A binder for this site has to cover exposed leucines, prolines and a tyrosine while accommodating the acidic and basic side chains around them. The target is a DUF1697 domain-containing protein from Nocardioides, possibly just one domain of it, and the binder is a nanobody. All structures and outcomes here are computed, and none comes from an assay.

Target sequence: MQVAFFRNLNLGQRRSPSRVQLLAAFADEGAVDVLSHQGNGTVAFRHPVGRSPQDLADAVVTRLGPLCEYDDVVLVRAVDWLRDLGLASYPDGCELTLMDGPGPFPEPLPWEPDRGEVTVLAAGARHAIVLNHRDRRSNGTPVVEWRLGVPATSRGAGTVLRLLERLER

Starting nanobody: QVQLQESGGGLVQAGGSLRLSCAGSGRTDSISFMAWFRQAPGKEREFVSSIIISTGSTVYRDSVKGRFTIARDNAANAVYLQMNSLKPEDTAVYYCAALLFGEPKFYWGQGTQVTVSS

This is the structural model for those sequences.
């Protein structure tokens, strides 16, 4: 079981698919057990044997171009990898920021960029866990994109935990 | 693994002061980050203040800036939260939290009640 995280996707909005279009695009690429979680392009799926789940999700993005003009990146993570992050111990103000970065986060962690709006608590090659000191704003994505120079996308830790619970039935 | 114990909570009149203490036991030499959170009845737990142990860098929630001070006590392997000019809206259970160097897991204390009466 895999989860696709679409950058800047909001179901039904300009340059974003409808839920029906998104689910159909996954099915047309051979995905099964497709679940769209909330409205921000978080999609759980199973991929065919022998096909890269990232390649499948990239092909979904290609299908969405002609349909709704969506043209951004998607990042795929295994459900078991997400479970191993220990997100349940983190406070509600934490975000999971995903990227396929060009190497280790260069600052020693924990790290506080200027203004003290966030603390980057932990990071690996494919993620960061960011404590947001403010209640309403996602700050993980711009900090990671600025520092690492690669596209990123964020979800609240609680959002990911609720998805993982749905996938357990 | 680390265990955290808060102390110093209690009842105080508005405008008064309290000092909370968070003492750690276990792998306390690996603590890299400590923070205070609070939870009022019927509300979500919210960030109050933090300190990075290696640099001494501190952060405060806007509503407590100038009134609260987080400080480290190396001798007691503890962190304090000095709370001055207390207001009724500061009434909450206050939690100490820590992150250990190299671990992707927060550790939490049991909490201490702070009640500010008008």

Numbering is sequential along each chain, not by an antibody scheme. In the starting model, the binder's three variable loops (CDR1, CDR2 and CDR3) and part of its framework meet the target. Every edit is in the binder, and each mutant is built from and compared with the incumbent, the best design so far.

Does F to N at position 106 make binding tighter or looser?

Result: Much looser, as predicted. The CDR3 residue F106 lies against target S89, Y90, P91 and L121, and makes a backbone hydrogen bond to S89. With asparagine, the binder cannot be placed reliably. A small polar amide probably cannot replace the ring on this largely nonpolar patch.

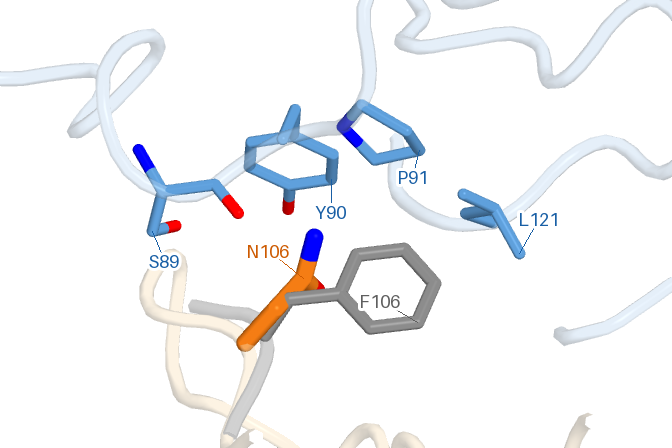
F to N at position 106, overlaid on the incumbent's pose, with the old side chain gray, the new one orange and target S89, Y90, P91 and L121 blue. Dashes in these pictures mark polar contacts in a single prediction; a bond that most other predictions lack is treated as absent in the text.

Only improvements are kept. Does a mutant with F to Y at position 33, S to L at 50, L to I at 99 and F to I at 106 qualify?

Result: It doesn't; predicted binding drops sharply. In CDR1, F33 covers target P110, T119, L121 and L131. Binder L99 and F106 also meet L121, while S50 grazes target E112. No dependable pose emerges. Reshaping three side chains around one leucine may spoil the fit, though no single edit can be blamed.

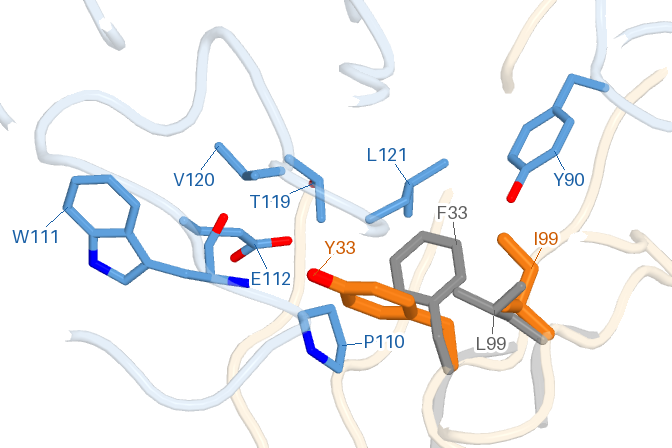
F to Y at position 33 and L to I at 99, overlaid on the incumbent's pose near target P110, T119 and L121.

Is it favourable to combine F to S at position 33, S to N at 50, P to Q at 104 and K to R at 105?

Result: No, it is predicted to be strongly unfavourable. In CDR3, P104 makes a backbone hydrogen bond to target Y90, and K105 brushes S89 and Y90. The mutant's placement is uncertain. Losing the large nonpolar surface of F33 is one plausible cause among the four edits.

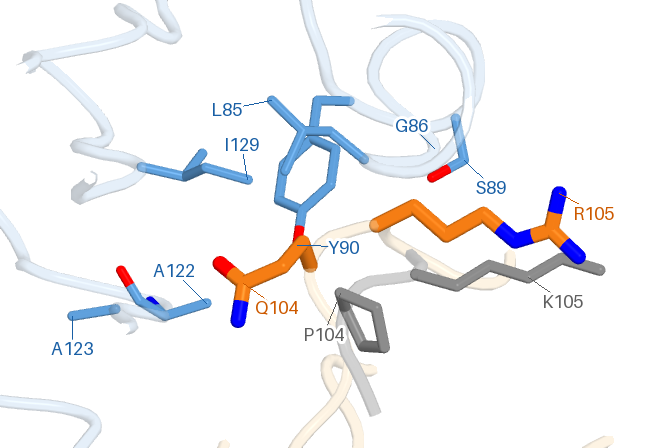
P to Q at position 104 and K to R at 105, overlaid on the incumbent's pose near target L85, S89 and Y90.

What is the verdict on S to V at position 32, F to T at 33, S to N at 57 and F to N at 106?

Result: Unfavourable, with far weaker predicted binding and no trustworthy pose. The edits remove two interface rings and replace S57, the CDR2 residue that hydrogen-bonds to target E112. Asparagine at 106 is already costly alone, so this says little about the other edits.

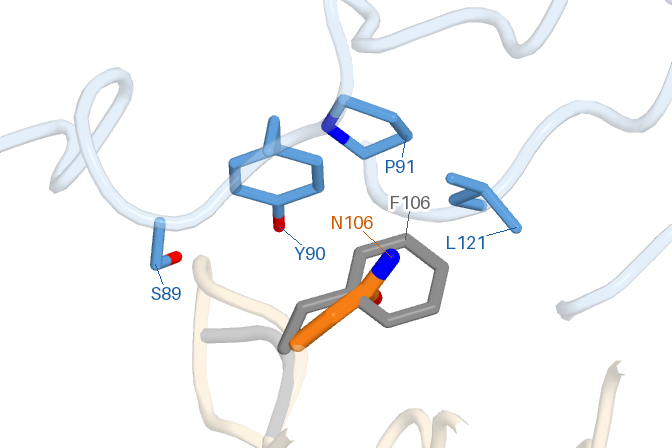
F to N at position 106, overlaid on the incumbent's pose beside target S89, Y90, P91 and L121.

In which direction do F to W at position 33, S to R at 50, L to I at 99 and F to S at 101 push binding?

Result: Downward, in the prediction. Tryptophan may be too bulky for the site F33 fills. Arginine at 50 could in principle pair with target E112, but no reliable pose supports that. The CDR3 residue F101 only skims target L109, and its share of the loss is unknown.

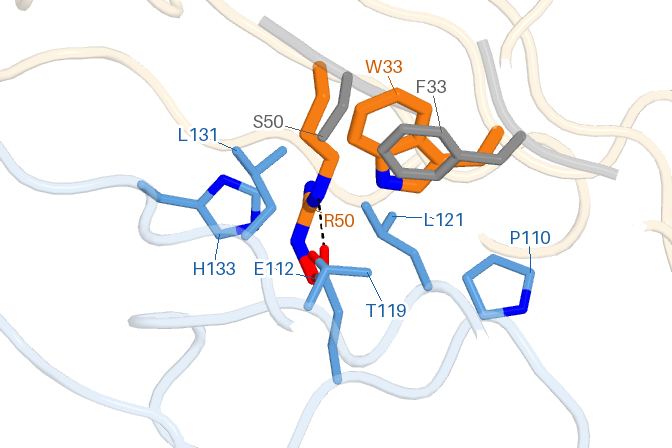
F to W at position 33 and S to R at 50, with target P110, E112, L121 and L131.

Do F to L at position 33, M to E at 34, I to V at 53 and P to N at 104 tighten or loosen binding?

Result: They are predicted to loosen it, and the pose is unresolved. Binder M34 and I53 have no consistent target contact, so any effect there is probably indirect. Residue 34 usually points into a nanobody's core, where a charge is poorly tolerated. The lost ring at 33 is another suspect.

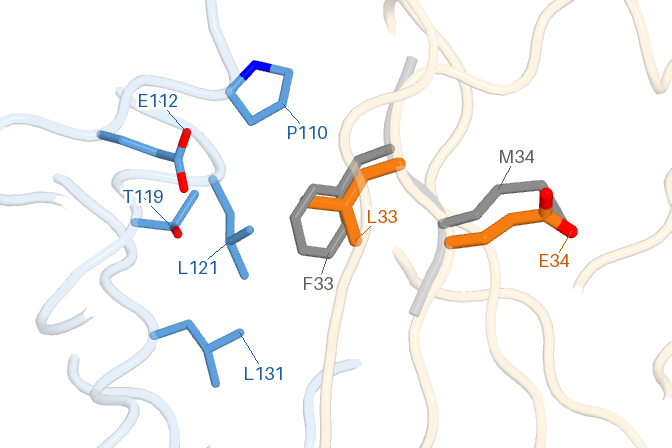
F to L at position 33 and M to E at 34, with target P110, T119, L121 and L131.

Does S to A at position 32 earn a place in the design?

Result: It does; predicted binding goes up, and this mutant becomes the incumbent. In CDR1, S32 hardly reaches target P110, whereas A32 rests against it. Dropping the hydroxyl leaves a methyl group, which probably suits the nonpolar proline ring better. A close approach between two negative charges, binder E46 and target D135, also disappears.

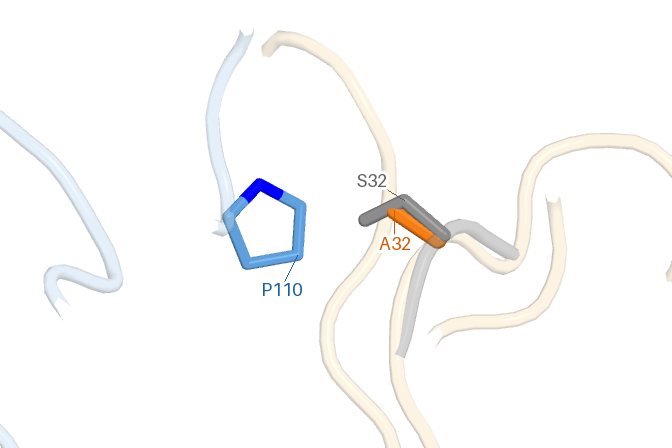
S to A at position 32, beside target P110.

Is P to V at position 104 a favourable edit?

Result: No, predicted binding is much weaker. With no reliable pose, the fate of the backbone hydrogen bond to target Y90 is unknown. Proline restricts the backbone, and valine, branched close to the main chain, may favour a different CDR3 shape.

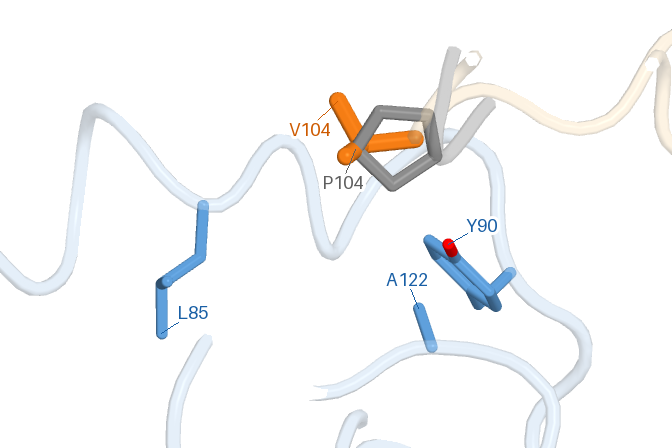
P to V at position 104, near target L85, Y90 and A122.

What is the verdict on P to L at position 104?

Result: Unfavourable, with weaker predicted binding. L104 keeps the backbone hydrogen bond to target Y90 and adds contact with target L85, so the contacts do not explain the loss. Extra nonpolar contact is no guarantee of a better design.

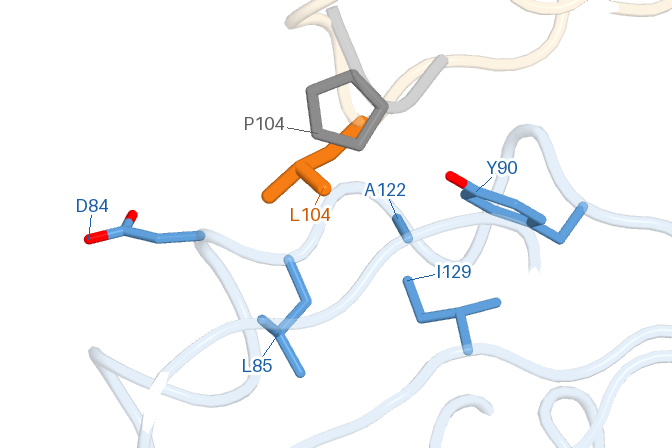
P to L at position 104, near target D84, L85, Y90 and A122.

Which way do M to S at position 34, F to Q at 101, P to N at 104 and K to R at 105 move binding?

Result: Strongly upward, in the prediction, and all four edits join A32 in the new incumbent. S34 has no steady target contact, while Q101 and R105 touch as lightly as their predecessors. N104 gives up the backbone hydrogen bond to target Y90 and instead brushes D84, L85, G86, S89, Y90 and A122. Binder E46 is again close to target D135. These contacts do not account for the gain. A more polar CDR3 may sit better at the rim of the site, but no edit can take the credit alone.

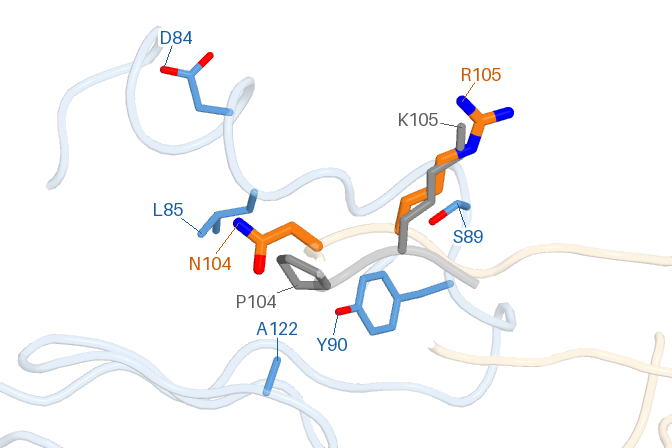
P to N at position 104 and K to R at 105, with target D84, L85, S89, Y90 and A122.

Is binding tighter or looser with F to L at position 33?

Result: Far looser, as modelled. L33 keeps target P110 but loses T119, L121 and L131. This single edit isolates the position: leucine is nonpolar too, but apparently lacks the breadth to span from the target's loop to its strands.

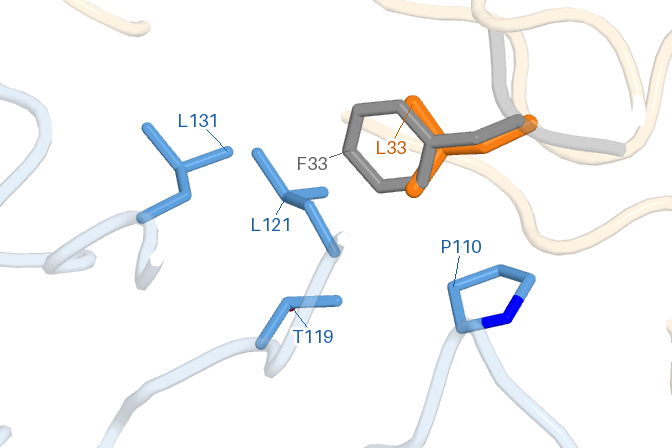
F to L at position 33, with target P110, T119, L121 and L131.

Does a mutant with F to Y at position 33, L to Y at 99, R to L at 105 and F to L at 106 qualify as an improvement?

Result: It doesn't; predicted binding falls steeply, leaving no credible pose. Binder F33, L99 and F106, which converge on target L121, all change together. Two new hydroxyls near a nonpolar patch and a lost ring could each contribute.

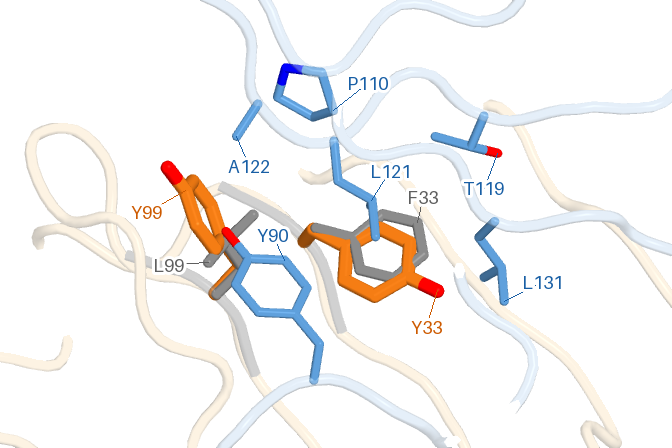
F to Y at position 33 and L to Y at 99, overlaid on the incumbent's pose near target P110, L121 and L131.

Are F to M at position 33, S to K at 57, L to V at 99 and F to Y at 106 favourable together?

Result: No, they are predicted to be very unfavourable, and the binder's position is uncertain. The same trio around target L121 is altered. Lysine at 57 has the opposite charge to target E112, but may be too long to replace the serine's hydrogen bond. These effects cannot be separated.

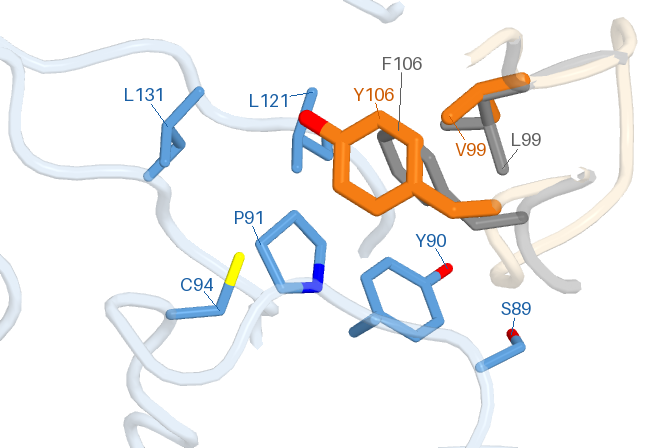
F to Y at position 106 and L to V at 99, overlaid on the incumbent's pose near target Y90, P91 and L121.

What is the verdict on Q to F at position 101?

Result: Unfavourable, with much weaker predicted binding. Restoring the original phenylalanine loses the faint contact with target L109, and binder A32 no longer rests on target P110. This reversal shows that Q101 matters in the incumbent, perhaps by helping to position neighbouring loops.

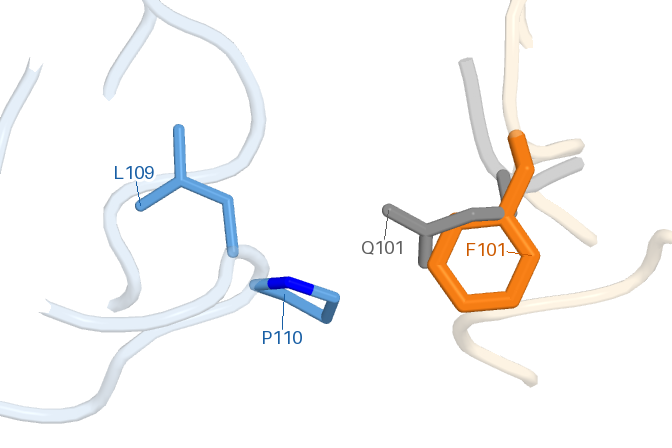
Q to F at position 101, near target L109 and P110.

In which direction does Q to E at position 101 push binding?

Result: Steeply downward, in the prediction. Glutamate is almost the same shape as glutamine, yet it too loses the light touch on target L109. So small a contact hardly explains the drop. The position may need a neutral amide, which can donate hydrogen bonds as neither glutamate nor phenylalanine side chains can.

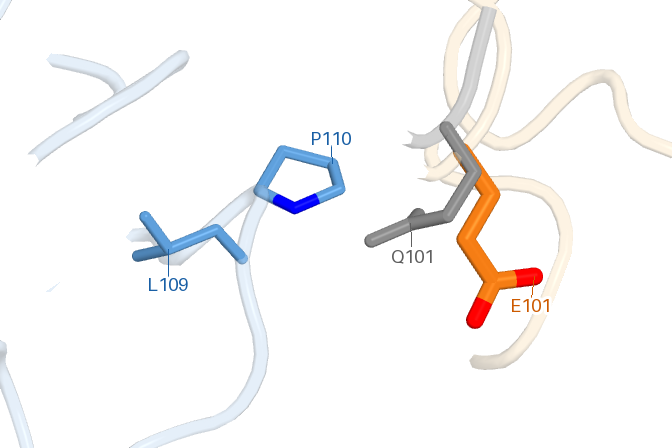
Q to E at position 101, near target L109 and P110.

Does N to I at position 104 give tighter or looser binding?

Result: Much looser, as computed. I104 presses on target L85 and regains the backbone hydrogen bond to Y90, so the contacts again do not explain the loss. Valine, leucine and isoleucine have each lost ground here, suggesting that branched nonpolar side chains suit this part of CDR3 poorly.

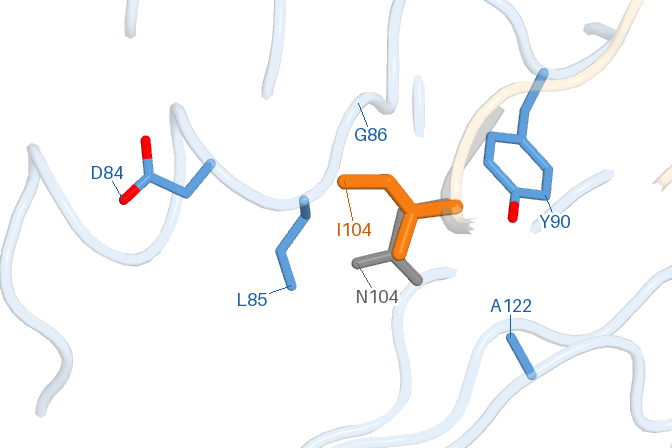
N to I at position 104, with target D84, L85, G86, Y90 and A122.

Does V to K at position 59 make the cut?

Result: It doesn't; predicted binding goes down. In CDR2, V59 lies against target H133. K59 keeps that contact and reaches target E112, but no salt bridge appears. The charge may be partly shielded from water without a compensating bond.

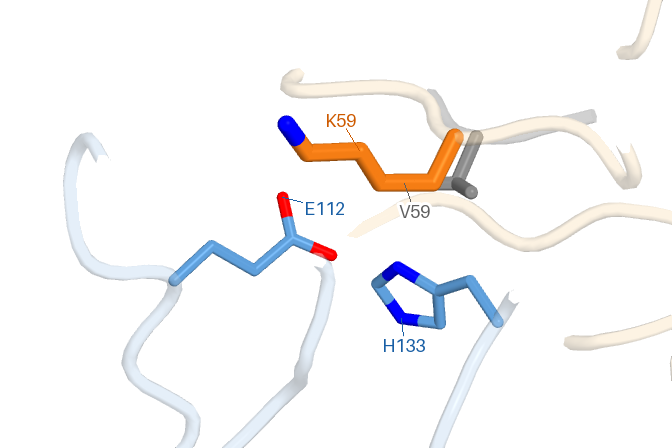
V to K at position 59, with target E112 and H133.

The best design overall carries S to A at position 32, M to S at 34, F to Q at 101, P to N at 104 and K to R at 105. It has a confidently modelled interface and is predicted to bind far better than the start.

Final nanobody: QVQLQESGGGLVQAGGSLRLSCAGSGRTDSIAFSAWFRQAPGKEREFVSSIIISTGSTVYRDSVKGRFTIARDNAANAVYLQMNSLKPEDTAVYYCAALLQGENRFYWGQGTQVTVSS

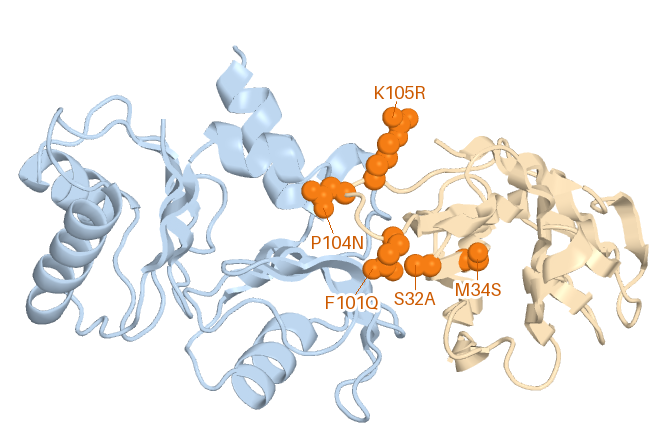
The final complex, with the target pale blue, the binder pale orange and side chains that differ from the start as orange spheres.

For this target, the predictions favour a nonpolar centre: binder F33 across target P110, T119, L121 and L131, binder F106 over target S89, Y90, P91 and L121, and L99 alongside. Single edits support both phenylalanines, while L99 is only ever changed with other residues. Alanine is preferred to serine at 32, against target P110, and valine to lysine at 59, against H133.

Other contacts are present in the final model but not tested singly. Binder F37 and W108 meet target P91, F47 covers L131 and H133, and I52 meets P110 and E112. Binder S57 hydrogen-bonds to target E112, and binder R61 and D62 form salt bridges with target D135 and R134, respectively.

At the CDR3 rim, the predictions favour neutral amides, Q101 and N104, in the company of S34 and R105. They argue against shrinking either central ring, putting phenylalanine or glutamate at 101, or placing a branched nonpolar side chain at 104, even one that adds contact.